Substitutions in an antibody Fv modelled against a HicB-like antitoxin

The target is a HicB-like antitoxin domain-containing protein from unclassified Candidatus Aminicenantes, possibly a single domain of it.

Target sequence: MMDDYRFSVVVRKNGCGWVAVCPEFEDCRVHGETYEDALANIREAIQIRIEDCLGDNEDIPQAETVNFTTLRLSFF

Starting Fv, numbered sequentially along each chain: VH: QVQLQETGGGLVQPGGSMKISCVTSGFKFEKLAMSWVRQSPGKGLEWVAEIGNKDDGFTTYYAPSVKGRFTVSRDDSQNMVYLQMNNLRAEDTGIYYCAQTFKFTGAMKYWGQGTTVTVSS VL: DIVLTQTPLTLPVSPGQRATISCRASQSLLSGSINYLNWYQQKPGQPPKLLVHAASILKSGVPARFSGSGSGTDFTLTIHPVEPEDFATYYCQQGRNYPYTFGGGTKLEIK

In silico complex, binder last:
């Protein structure tokens, strides 16, 4: 059975549909027509990146603890 | 450093058999699929066979031109891939490469230097 | 089997110029978000080297002057600017369906 890896995913709606990004990999972002498409697409992109690491005998970057927060800032 | 090295090629008569090997190092061999690809002036590059990793059940796939005659296998304890070629034909002549294969794109990332198989009377 | 047709067969260019190599598939290579089209460079006496996989993802260590684009059935490898070491034969390959298949090659030649 495959090793269990954890990755962060940020999914946002934009003017071109939906964008998903995986911060643990450089330039790992995808588009989707729906939220669900973007999630499915980033999963595929991450799998490609994992194989690339394995092929080069490199460590696979992983998320340990992820906290999401929003800040309200006043600018005078 | 990723390395792949094929051995075992040579001259063989039509109808004969030959086994070629590929030794690998420098990557997570047991986690990846491996392919054999051949090249000849008449046919260019032709994918021949693939063998998946253990988690994939060591699933094998073959080009129609070799199915039933060729058998791909692997030994993960030795980081080796093999190709058993039976009932060889003149059109099987070429340089045979082994390659590290990405399951999710079918891309062949690192290739060996190749071993030449010549099928001739 | 999926047939890949590369054009042109031979492409004369001068160093510093843009080279554009096309690959057309007999059926779509798109599944999900992935286009299963890969590009290779081969110099005489050497095995092919992967440049691009999944249509547009550059292999680590490949110079940024190489780029892949396209989707579905029409794909392009672009080299800009062409350097002296880039004169070689380029192949596309599909990984969508077994048997995997290669294009016939495009020879990039000095003009």
């Amino acid at each position: 059975m495959m090793d269990d890896y954890r990755f962060s995913v940020v999914v946002r709606k934009n003017g071109c549909g939906w964008v998903a990004v995986c911060p643990e990999f450089e330039d790992c972002r995808v588009h989707g027509e729906t939220y669900e498409d973007a999630l499915a697409n980033i999963r595929e992109a991450i799998q490609i990146r994992i194989e690339d690491c394995l092929g080069d005998n490199e460590d696979i970057p992983q998320a340990e603890t992820v906290n999401f927060t929003t800040l309200r800032l006043s600018f005078f | 450093q990723v390395q792949l090295q094929e051995t075992g090629g040579g001259l063989v008569q039509p109808g004969g058999s030959m086994k070629i090997s590929c030794v690998t190092s420098g990557f997570k061999f047991e986690k990846l699929a491996m392919s054999w690809v051949r090249q000849s002036p008449g046919k260019g590059l032709e994918w021949v066979a693939e063998i998946g990793n253990k988690d994939d059940g060591f699933t094998t796939y073959y080009a129609p031109s070799v199915k039933g005659r060729f058998t791909v296998s692997r030994d993960d304890s030795q980081n080796m891939v093999y190709l058993q070629m039976n009932n060889l034909r003149a059109e099987d002549t070429g340089i045979y490469y082994c390659a590290q294969t990405f399951k999710f794109t079918g891309a062949m990332k690192y290739w060996g230097q190749g071993t030449t198989v010549t099928v001739s009377s | 089997d999926i047939v890949l047709t590369q054009t042109p067969l031979t492409l004369p260019v001068s160093p510093g110029q843009r080279a554009t190599i096309s690959c057309r598939a007999s059926q779509s290579l798109l599944s999900g978000s992935i286009n299963y089209l890969n590009w290779y460079q081969q110099k005489p006496g050497q095995p092919p080297k992967l440049l691009v996989h999944a249509a547009s993802i550059l292999k680590s260590g490949v110079p940024a002057r190489f780029s892949g684009s396209g989707s579905g059935t029409d794909f392009t490898l672009t080299i800009h600017p062409v350097e002296p070491e880039d004169f070689a034969t380029y192949y596309c390959q599909q990984g969508r369906n077994y048997p995997y298949t290669f294009g016939g090659g495009t020879k990039l030649e000095i003009k």

All structures and outcomes described here are predictions from models, and none has been checked by experiment.

Round 1 combines VH F27E and F104Y, and ranks far worse than the starting design, our initial reference. F27 in CDR-H1 lies against target G55, while F104 in CDR-H3 rests on target Q47 and E51 and hydrogen bonds to E51 through its backbone. The variant cannot be placed reliably, so the new contacts are unknown. An added carboxylate may be unwelcome near this acidic surface.

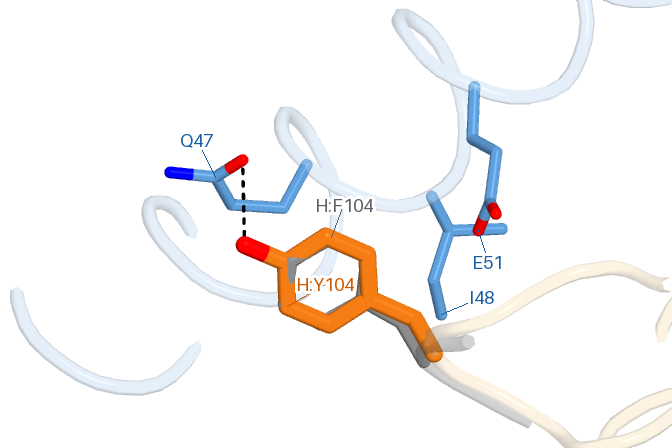
VH F104Y beside target Q47, I48 and E51, with the old side chain gray, the new one orange and target residues blue. These views use one predicted model apiece and draw its polar contacts as dashes; the text follows the consensus of the predictions, so the two can differ.

In round 2, VH F27D, K28Y and F102N with VL I34R are disfavored by the calculation. Originally, VH K28 engages target L54 and N57, VH F102 covers target E51 and D52, and VL I34 touches target E44 and I48. No dependable complex emerges. Making several nonpolar contact residues polar could be responsible, but no single culprit can be picked out.

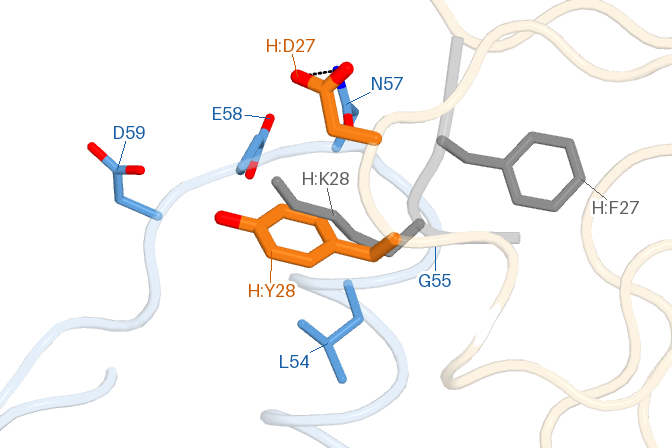
VH K28Y and F27D near target L54, G55, N57, E58 and D59.

Round 3, VH L32I, K109I and Y110F with VL H53F, is predicted to bind far worse. In the reference, VH L32 meets target L54, VH K109 forms salt bridges with target D52 and D56, VH Y110 hydrogen bonds to D56, and VL H53 grazes target I48. The variant's placement is uncertain, but isoleucine and phenylalanine side chains cannot offer those aspartates polar partners.

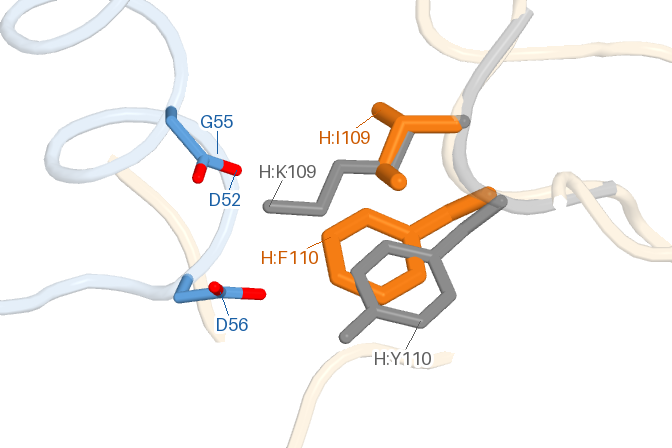
VH K109I and Y110F, overlaid on the earlier design's pose, with target D52, G55 and D56.

Round 4 pairs VH K109N with VL I57L and ranks far better, so both are carried into a new reference. N109 gives up the lysine's salt bridges and its bond to the target D52 backbone, and hydrogen bonds to target D56. In CDR-L2, L57 leans on target R49, where isoleucine only brushed I48. VH F27 and K28 loosen their hold on target G55 and L54, while the VH G26 backbone bonds to target N57, and VH F102 and F104 extend onto target G55 and I48. The shorter residue at 109 may allow this reseating, though the leucine could also contribute.

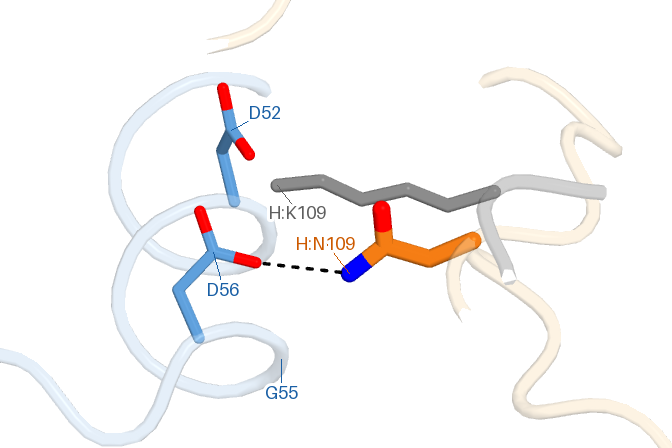
VH K109N with target D52, G55 and D56.

With VH F104K and VL S33N in round 5, predicted binding is essentially unchanged, and the reference stays. K104 preserves the ring's packing and backbone bond, presumably packing through its methylenes, and adds a hydrogen bond to target Q47. VL N33 still touches target N41 but loses serine's hydrogen bonds to E44. Gain and loss may cancel.

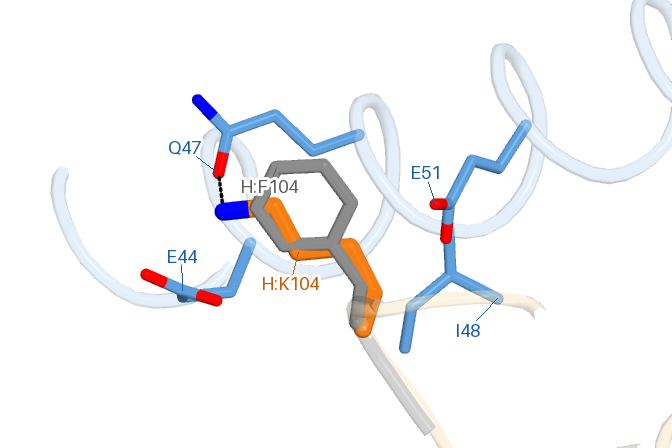
VH F104K among target E44, Q47, I48 and E51.

Round 6 brings VH F27L and N109S, which the calculation strongly disfavors. F27 now only skims target L54, G55 and N57, while N109 bonds to target D56. The variant has no trustworthy pose. Serine might be too short for that bond, or the F27 ring might support its own loop.

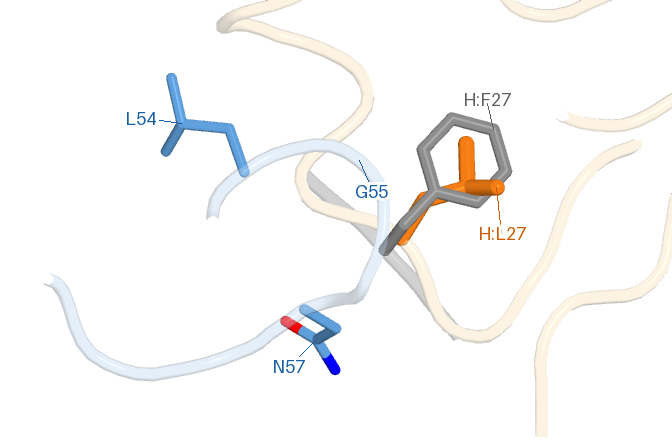
VH F27L near target L54, G55 and N57.

Round 7 introduces VH L32F and N109T with VL S33K and H53Y, and is predicted to weaken binding greatly. VH F32 adds target G55 to its L54 contact, and VL Y53 keeps histidine's bond to target D52 while reaching I48. However, VH T109 lets go of target D56, VL K33 loses the bonds to target E44, and VH Q100 and F102 leave G55. Extra aromatic packing and a new bond from VH Y110 to D56 apparently do not compensate.

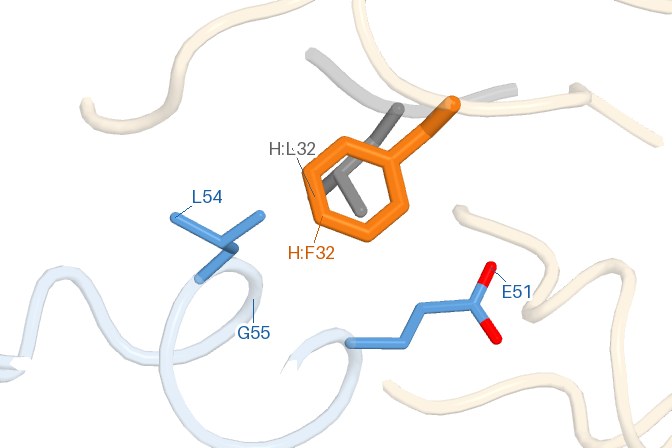
VH L32F with target E51, L54 and G55.

VH F104Y and the reversion N109K, in round 8, rank worse. Y104 makes the same contacts as phenylalanine. K109 recovers its salt bridges, and the earlier CDR-H1 contacts return, at the expense of the bonds from VH G26 to target N57 and VL H53 to target D52. This suggests that the seating seen with asparagine matters more than charge pairing, although a cost from the tyrosine is not excluded.

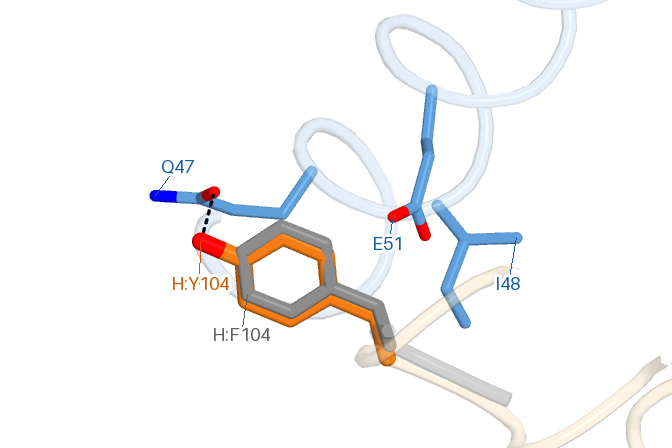
VH F104Y against target Q47, I48 and E51.

Round 9 takes VH F27L with D55K and is predicted to bind much worse. Both original residues are marginal contacts, F27 near target L54, G55 and N57, and VH D55 near target M1. The model finds no convincing arrangement, and such faint contacts do not explain why. The recurrence of F27L hints at a structural role for the ring.

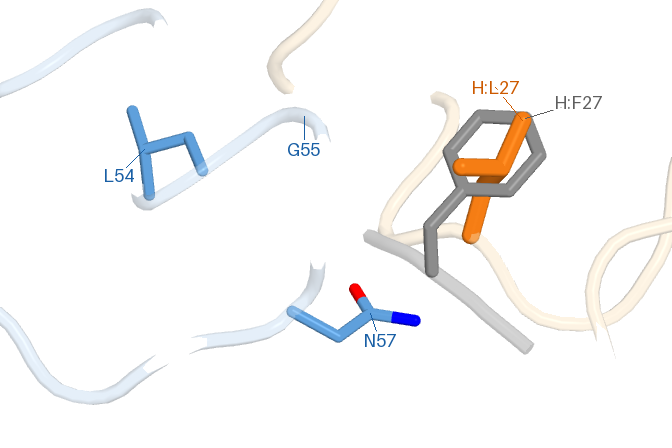
VH F27L alongside target L54, G55 and N57.

In round 10, VH G26N and VL I34T leave the ranking about level, and neither is kept. N26 loses glycine's backbone bond to target N57. T34 exchanges packing on target E44 and I48 for a hydrogen bond to E44, while VH K31 takes over from L32 against target L54. These edges seem to allow some trading of contacts.

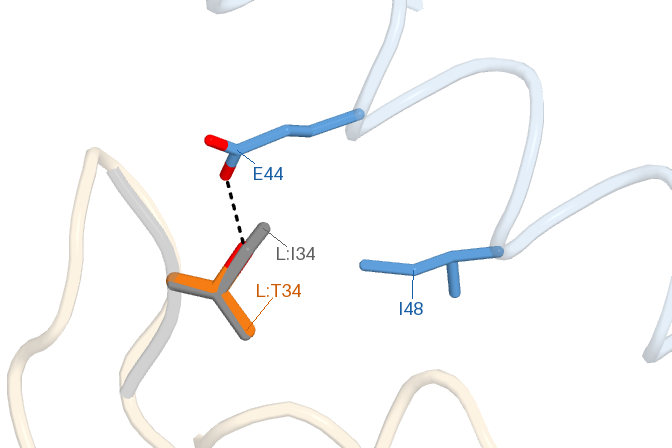
VL I34T beside target E44 and I48.

Round 11, VH Q100Y with VL H53N, is heavily disfavored. Y100 retains glutamine's packing and hydrogen bond at target G55, but the framework residue N53 loses histidine's grip on target D52. VH L32 also leaves target L54 and VH F104 leaves target I48, although VH Y110 gains a bond to D56. Either the bulkier ring or the lost histidine could unsettle the fit.

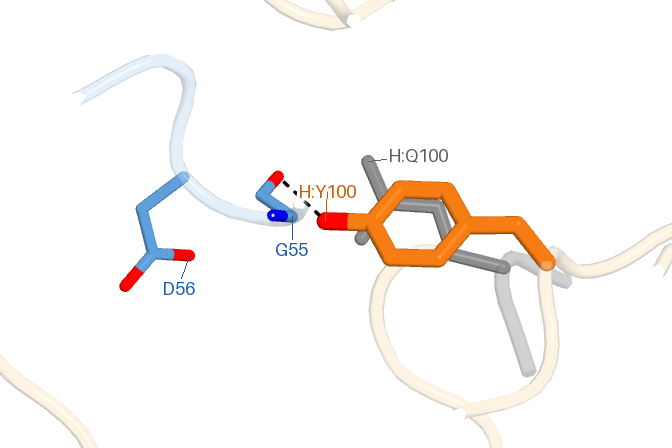
VH Q100Y with target G55 and D56.

VH F102L and VL N97S, in round 12, are predicted to strengthen binding, and both enter the reference. L102 touches only target E51, where phenylalanine also covered D52 and G55. VH L32 now reaches G55, and VH Y110 hydrogen bonds to target D56. The smaller side chain may let its neighbors settle. Position 97 in CDR-L3 has no persistent target contact before or after, so any effect there is presumably indirect.

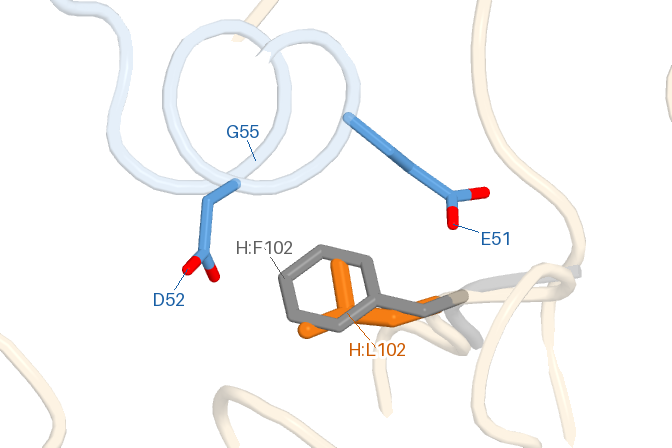
VH F102L near target E51, D52 and G55.

Round 13 combines VH F27G and Y110D and ranks far worse, with no well-defined complex. Glycine removes the lightly contacting F27 ring. Aspartate replaces a tyrosine that both covers and bonds to target D56, probably setting like charges against each other.

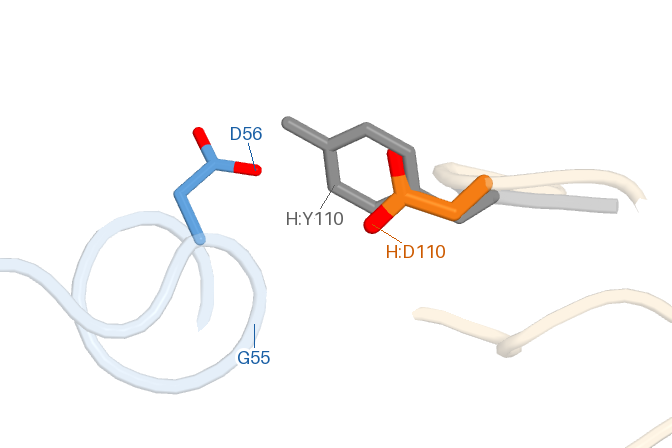
VH Y110D with target G55 and D56.

Round 14 applies VH G26S with VL G32S, S33L and L57A, and predicted binding is much weaker. In the reference, VH G26 bonds to target N57, VL G32 skirts target E44, VL S33 bonds to E44, and VL L57 meets target R49. The new pose is unresolved, but leucine lacks serine's hydroxyl, alanine has little reach, and replacing glycines may constrain the loops.

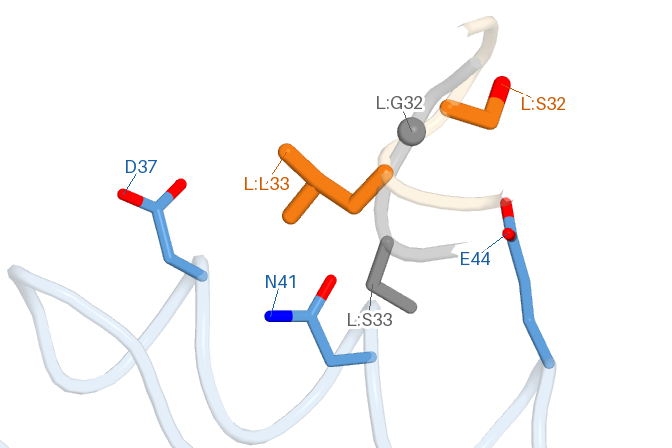
VL S33L and G32S near target D37, N41 and E44.

For round 15, VH T105I and VL K59I, the calculation ranks the variant worse. I105 rests on target I48 just as threonine does, whereas I59 forfeits lysine's salt bridges to target D52 and D56. VL S33 also loses its bonds to target E44, and VH L32 leaves target G55. Removing the charge beside those aspartates is the likelier cost.

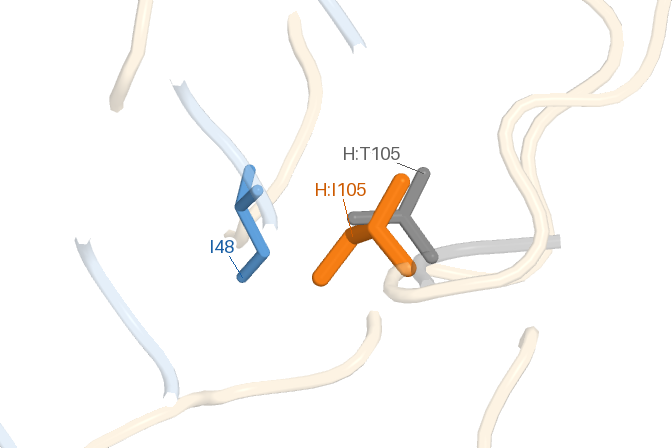
VH T105I against target I48.

Round 16, VH L102I with N109V, is predicted to bind far worse. I102 keeps the contact with target E51, but valine cannot replace asparagine's bond to target D56. CDR-H1 slips back toward its starting contacts, and VH F104 stops packing on E51. This again suggests that N109 helps position the Fv.

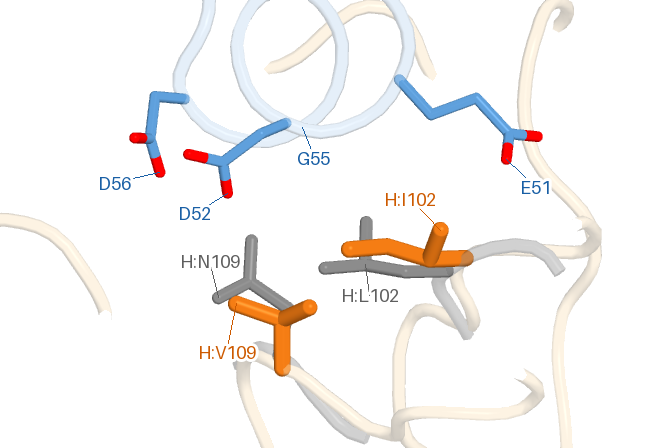
VH L102I and N109V with target E51, D52, G55 and D56.

In round 17, VH A33G, G52R and M108F with VL Y98H are favored by the calculation and are all retained. None of these positions holds a lasting target contact before or after. VH L32 actually leaves target G55, and VH Y110 loses its bond to target D56. The contacts do not explain the gain, which may arise from packing within the Fv.

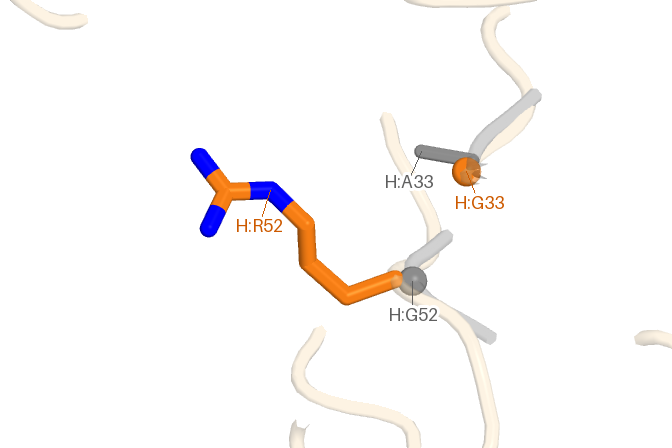
VH A33G and G52R, with no target residue close enough to draw.

This variant is the best overall, ranking far above the start with a confidently predicted interface. It carries VH A33G, G52R, F102L, M108F and K109N, and VL I57L, N97S and Y98H.

Final Fv sequence: VH: QVQLQETGGGLVQPGGSMKISCVTSGFKFEKLGMSWVRQSPGKGLEWVAEIRNKDDGFTTYYAPSVKGRFTVSRDDSQNMVYLQMNNLRAEDTGIYYCAQTLKFTGAFNYWGQGTTVTVSS VL: DIVLTQTPLTLPVSPGQRATISCRASQSLLSGSINYLNWYQQKPGQPPKLLVHAASLLKSGVPARFSGSGSGTDFTLTIHPVEPEDFATYYCQQGRSHPYTFGGGTKLEIK

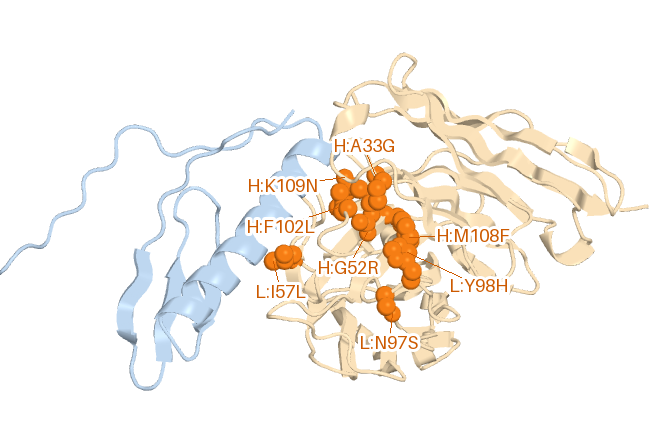
The final complex, with the target pale blue, the Fv pale orange and side chains that differ from the start as orange spheres.

The predictions favor a binder that follows the target's helical surface from N41 to D56, pairing its acidic residues with well-placed polar groups. At target D52 and D56, that means asparagine at VH 109, lysine at VL 59 and a hydrogen-bonding ring at VL 53, with VH Y110 covering D56. Positive charge alone does not appear sufficient, since the better designs have asparagine rather than lysine at VH 109.

Around target Q47, I48 and E51, the models favor backbone hydrogen bonds from VH 103 and 104, a moderate aliphatic side chain at VH 102, and a side chain long enough to pack at VH 104. At one end, VL S33 offers target E44 a small hydroxyl partner. At the other, VH Q100 bonds to the target G55 backbone, VH L32 packs on target L54, and VH K31 pairs with target D3.

The predictions argue against replacing VH F27, putting nonpolar or short hydroxyl side chains at VH 109, or adding acid opposite target D56. Because every substitution came with others, these preferences remain inferences from combinations.